A lone phenylalanine sits among the polar and aliphatic side chains of a site on prefoldin subunit 4 from Ostreococcus, where helix meets loops from both ends of the chain. The binder is a helical miniprotein of 67 residues. All structures and outcomes here are computed, and experiments might tell a different story.

Target sequence: MSAAKEVTWEDQQRICAFSRMNARAHEINSEIKHKEKQIDDLDEASTELAVNDEDDACVLMGECFVKMDNEQAEAKVEAMLTRERAALEALKGERKVLREGMEELKKKLYERLGNSINLEE

Starting binder: SEEESSEEILAILQILFQIQMAIIGYQSILDDLEESDEDNEEEKAIIRAKIAELNELYAEYEAMLDQ

The predicted pose of the binder on its target:
Amino acid sequence: MSAAKEVTWEDQQRICAFSRMNARAHEINSEIKHKEKQIDDLDEASTELAVNDEDDACVLMGECFVKMDNEQAEAKVEAMLTRERAALEALKGERKVLREGMEELKKKLYERLGNSINLEE
Amino acid sequence: SEEESSEEILAILQILFQIQMAIIGYQSILDDLEESDEDNEEEKAIIRAKIAELNELYAEYEAMLDQ
């Protein structure tokens, strides 16, 4: 196959954009893993508070544990869960957009350049 | 740059992509080591050094696109 293989400035920009999007997608994978762990820990804390007979519980706020009554602790953990779940969904949304954009760029680059470039991981 | 053939430009871009994939791999290992409770400072230092070497190599190949 002797198709023309001339690389344009637009081709270079598409390859660079693909590379940046791929790097960001991998960063997001790490961030999602971290958020999922945080949510699992908070879910466990919520469960422990639901069966707690004591009047008080200690909740981590910043670098300190703060003693508060069980109702306050449950409300605080639930607010934290709500925030973390929303952040997780935002990360998943960003990843989806990146993967879709990456697939479009890959298709255009393979149509233009064929087997002259390999963008597979 | 203007004197490079399309074939040379593609080769450089391919190398840059592969270097980036290697950096991503080492960064993932480093992230796992940083989340661990274990004392793994020596391993982290080795991985950071590998990433630094790859960043320098990336800059060298990237500069060839400006020739």

Each variant is built on, and compared with, the best design so far, called the incumbent. Mutated positions belong to the binder and lie in its first helix unless noted.

## Position 6

What does S to D at position 6 do? The modelled interaction gets far weaker. The serine rests against target E6 and V7 and hydrogen-bonds to the V7 backbone, whereas the variant cannot be placed reliably. Aspartate probably forfeits that bond and brings a negative charge near the target's glutamate.

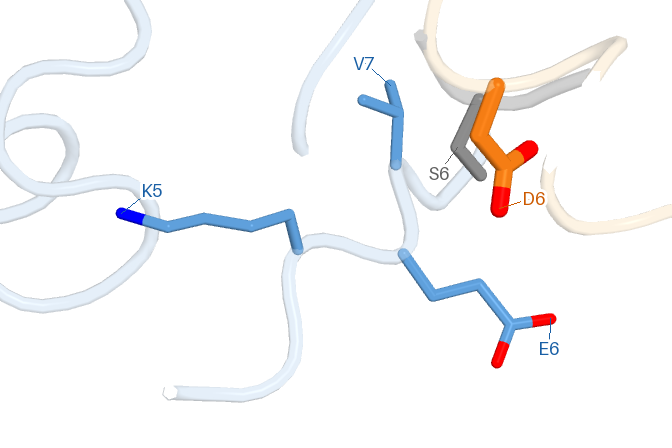
S to D at position 6 near target K5, E6 and V7, overlaid on the earlier pose, with the old side chain gray, the new one orange and the target's residues blue. The close-ups each come from a single predicted structure, whose polar contacts are dashed; the text goes by what most predictions agree on, which may be fewer bonds.

## Position 20

How does Q to T at position 20 fare? It is predicted to boost binding and is carried forward. Glutamine lies against target S19, which threonine only grazes, while binder Q14 gains contact with target I117. A shorter side chain may let the helix settle more comfortably.

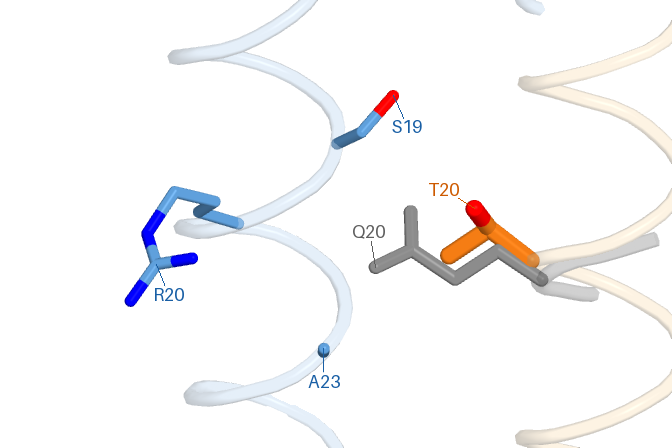
Q to T at position 20, with target S19, R20 and A23.

## Positions 6 and 18

What if S to D at position 6 comes with Q to S at position 18? The pair is expected to hurt and is dropped. The aspartate only brushes target V7, without the backbone bond. Position 18, previously out of steady contact, meets target I117. The binder shifts, its Q14 and F17 trading target N118 and L119 for L113, K106 and L109, evidently without making up the loss.

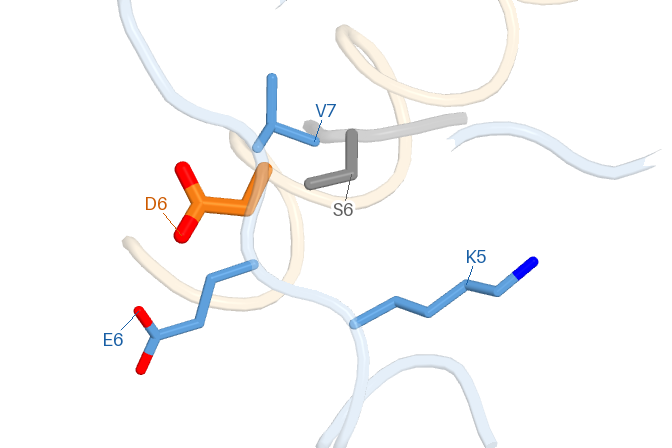
S to D at position 6, with target K5, E6 and V7.

## Position 13

Can the site take L to R at position 13? Predicted binding is greatly diminished. Leucine nestles against target Q12 and I15, but with arginine no dependable arrangement emerges. A long, charged side chain likely suits this partly nonpolar spot poorly.

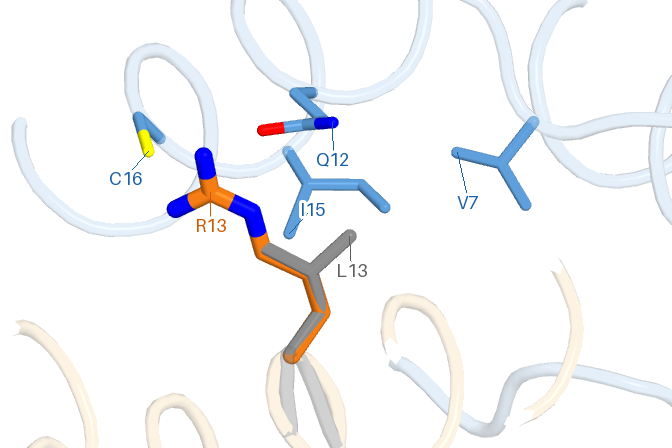
L to R at position 13, overlaid on the earlier pose, with target V7, Q12, I15 and C16.

## Position 16

What comes of L to M at position 16? The modelled interaction gets stronger, making this the incumbent. Leucine has no lasting contact with the target, while methionine just reaches its C16. The flexible, unbranched chain may extend the nonpolar surface, though so light a touch is only a partial explanation.

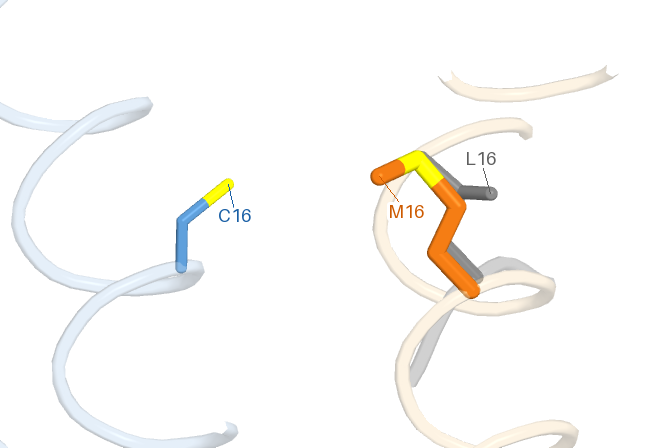
L to M at position 16, with target C16.

## Positions 13 and 35

What about L to T at position 13 with E to Q at position 35? Together they are expected to hurt badly, and the binder's placement becomes uncertain. Threonine offers target Q12 and I15 less nonpolar surface, and glutamine cannot keep the glutamate's salt bridge to target K33. Either could contribute.

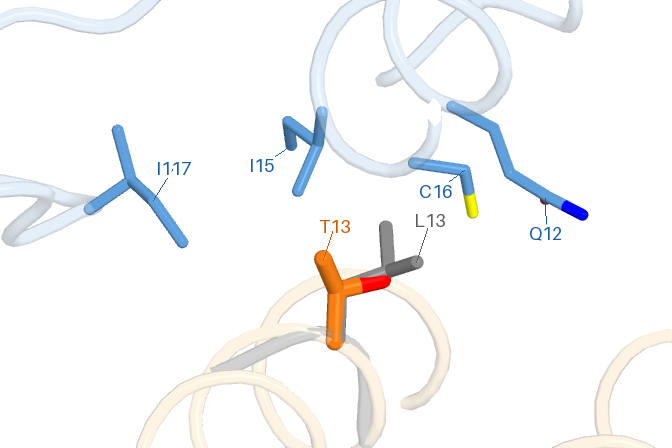
L to T at position 13, overlaid on the earlier pose, with target Q12, I15, C16 and I117.

## Position 17

How does F to I at position 17 compare? It is predicted to diminish binding. The ring contacts target F18, S19 and L119; isoleucine meets I15 and I117 instead, and binder Q14 loses its hold on I117. Branching close to the backbone may cost the side chain useful reach.

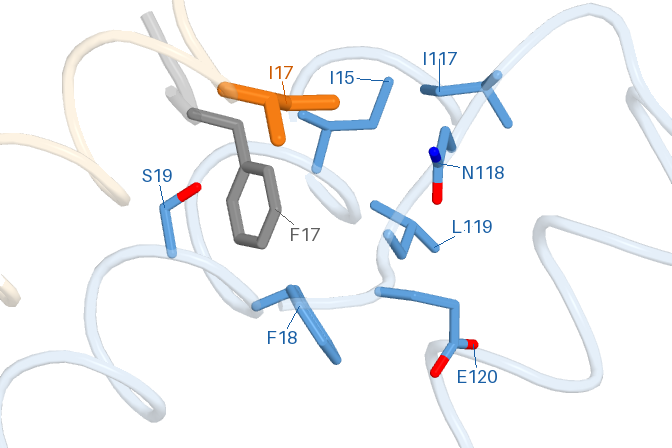
F to I at position 17, with target I15, F18, S19 and I117 through E120.

## Positions 27 and 35

What follows from Q to K at position 27 plus E to W at position 35? The pair is expected to help, and both join the incumbent. Neither residue at 27 steadily touches the target. At 35, a salt bridge to target K33 gives way to tryptophan lying against target H34 and hydrogen-bonding to it, while binder D31 loses its bond to target S30. The ring contact is a plausible cause, but neither mutation is tested alone.

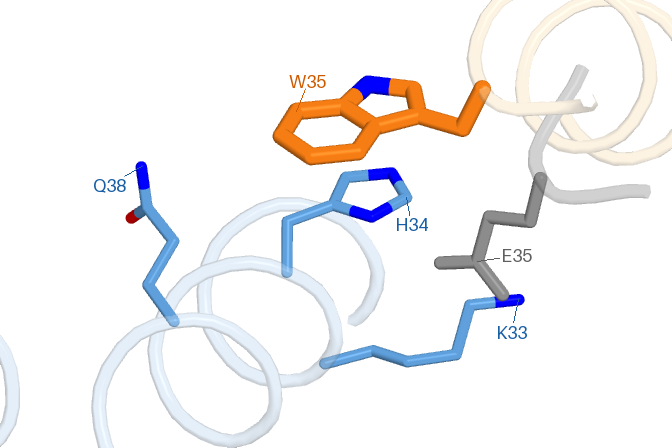
E to W at position 35, with target K33, H34 and Q38.

## Position 21

What is the effect of M to Y at position 21? The modelled interaction weakens sharply. Both side chains contact target E121, but with tyrosine the binder moves and its Q14 slips off target I117. The rigid ring may not fit where methionine can bend.

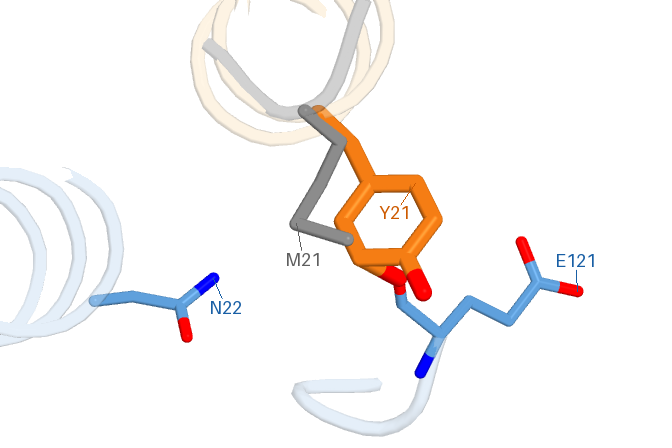
M to Y at position 21, with target N22 and E121.

## Position 2

Does E to A at position 2 matter? Predicted binding is essentially unchanged, so the incumbent stays. Glutamate touches the like-charged target E6, and alanine makes no regular contact. Lost repulsion and lost contact may cancel, or both may be minor.

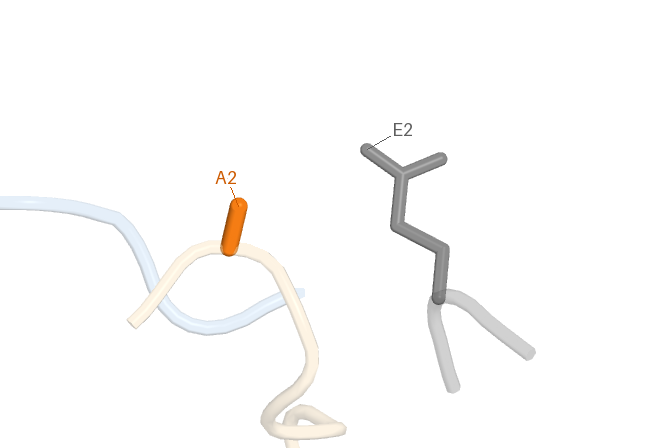
E to A at position 2, with the old binder overlaid on the new pose and no target residue near enough to draw.

## Position 14

What happens with Q to T at position 14? It is expected to hurt greatly. Glutamine lies along target I117 and N118 and hydrogen-bonds to the N118 backbone; the variant finds no convincing position. Threonine is probably too short to reach that loop.

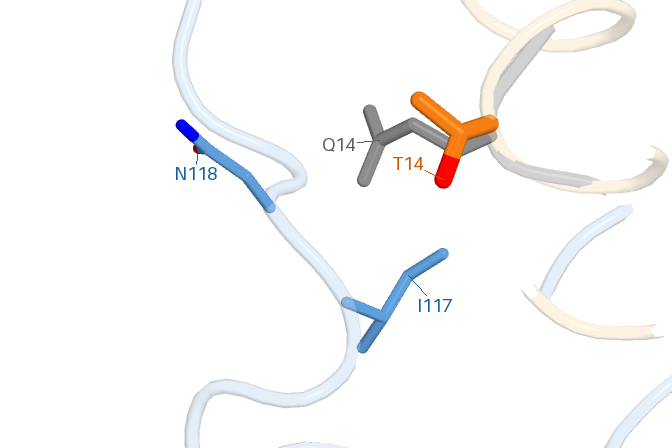
Q to T at position 14, overlaid on the earlier pose, with target I117 and N118.

## Position 20 again

Does T to V at position 20 make a difference? The modelled interaction holds about level, and threonine is retained. Valine sits more fully against target S19, to no evident gain. Since the two have similar shapes, compactness seems to count for more than the hydroxyl.

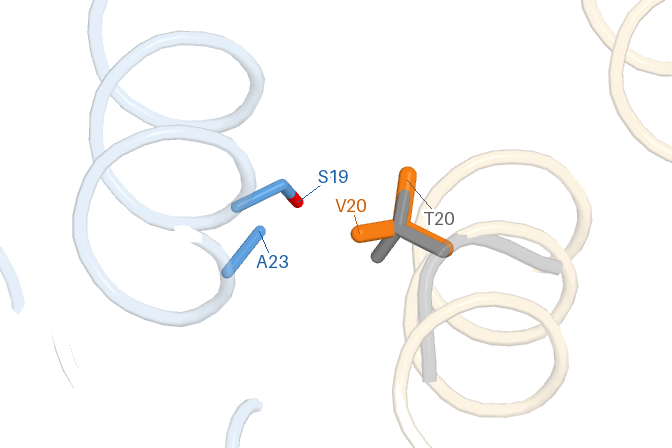
T to V at position 20, with target S19 and A23.

## Position 13 again

How does L to F at position 13 turn out? Predicted binding falls steeply. Leucine's fit against target Q12 and I15 gives way to an unresolved placement. Phenylalanine is also nonpolar, so size and shape apparently matter here too.

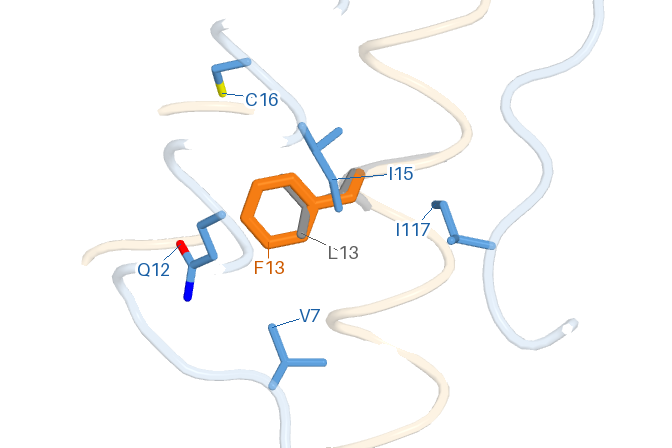
L to F at position 13, overlaid on the earlier pose, with target V7, Q12, I15, C16 and I117.

## Positions 2 and 17

What do E to L at position 2 and F to L at position 17 do together? They are expected neither to help nor to hurt, and are not adopted. Position 2 leaves target E6. Leucine at 17 gives up target F18, adds I15 and I117, and keeps L119, while binder T20 gains a hydrogen bond to target S19. Keeping L119 may distinguish leucine from isoleucine, though the accompanying mutation clouds the comparison.

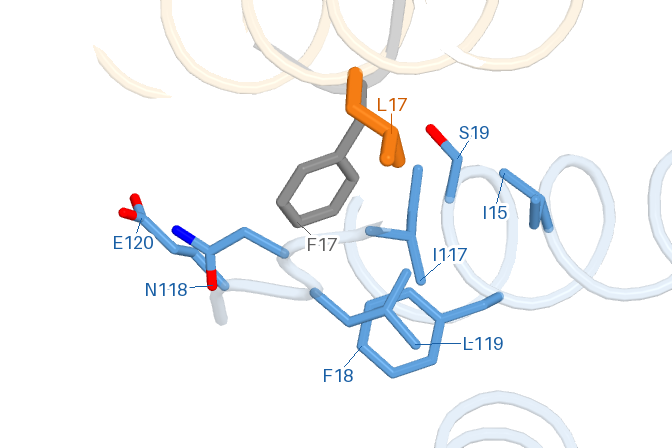
F to L at position 17, with target I15, F18, S19 and I117 through E120.

## Positions 10 and 65

What of L to M at position 10 with L to F at position 65, in the second helix? The modelled interaction gets much weaker, with no trustworthy placement. Binder L10 spans target V7 and I117, and binder L65 skims target Q12. Either replacement could crowd the interface, and their effects cannot be separated.

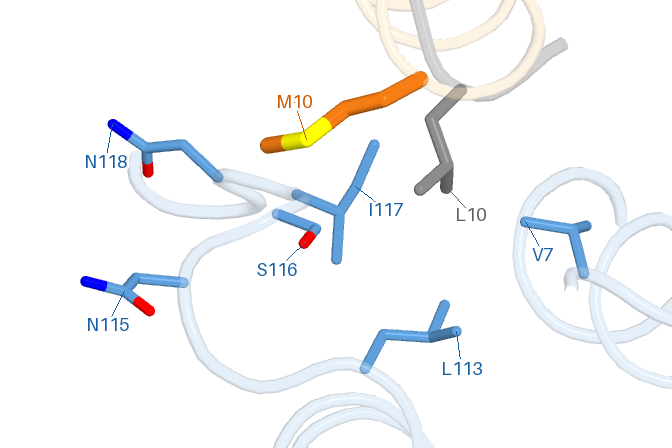
L to M at position 10, overlaid on the earlier pose, with target V7, L113 and N115 through N118.

## Back to position 13

Where does L to Y at position 13 lead? It is predicted to diminish binding severely, leaving the complex poorly defined. As with phenylalanine, the ring is probably too bulky for leucine's place against target Q12 and I15.

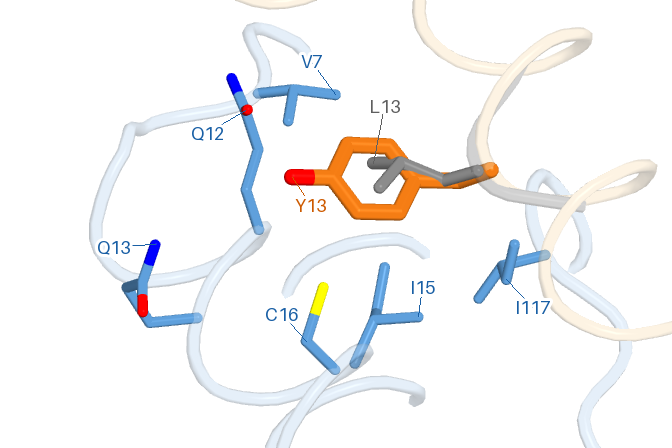
L to Y at position 13, overlaid on the earlier pose, with target V7, Q12, Q13, I15, C16 and I117.

## Positions 2 and 24

What results from E to D at position 2 with I to R at position 24? A large drop in binding is predicted, and the binder's location is unclear. The incumbent's E2 adjoins target E6, and its I24 rests on target N22, A23 and H26. Position 2 tolerates other changes, so a long, charged arginine at 24 is the likelier cause, though it is not isolated.

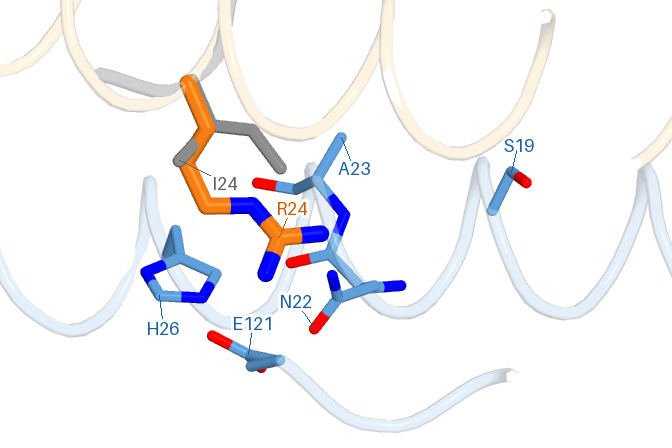
I to R at position 24, overlaid on the earlier pose, with target S19, N22, A23, H26 and E121.

## What the predictions favor

The best design carries Q to T at position 20, L to M at 16, Q to K at 27 and E to W at 35. Its modelled interface is confident, and it is predicted to bind far more strongly than the starting binder.

Final binder: SEEESSEEILAILQIMFQITMAIIGYKSILDDLEWSDEDNEEEKAIIRAKIAELNELYAEYEAMLDQ

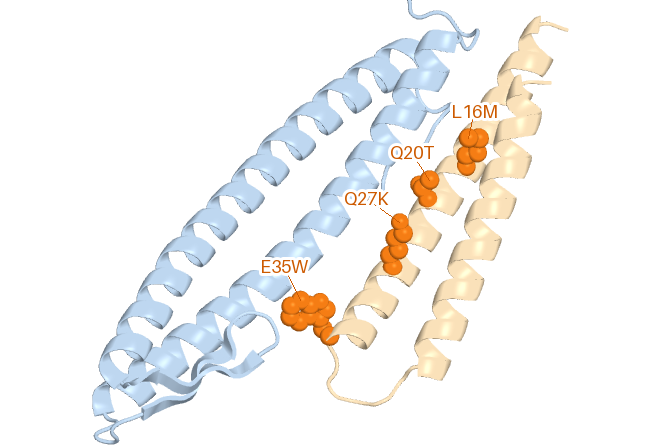
The whole final complex, with the target pale blue, the binder pale orange and side chains that differ from the start as orange spheres.

The predictions favor one helix that combines closely fitted nonpolar side chains with hydrogen bonds to the backbone of the target's loops. Binder S6 and Q14 supply those bonds, to target V7 and N118. Between them, binder L10 spans target V7 and I117, and binder L13 fits against target Q12 and I15, where no replacement tried is tolerated. Position 17 suits phenylalanine, or perhaps leucine, reaching target L119.

Farther along, the models prefer flexible methionines at 16 and 21, compact threonine or valine at 20, and probably isoleucine at 24. Binder D32 pairs with target K33, while binder D31 and W35 engage target H34, the tryptophan's benefit being seen only alongside lysine at 27. Position 2 appears to matter little. The changes to avoid are aspartate at 6, charge or rings at 13, a shortened side chain at 14, isoleucine at 17, tyrosine at 21 and, probably, arginine at 24.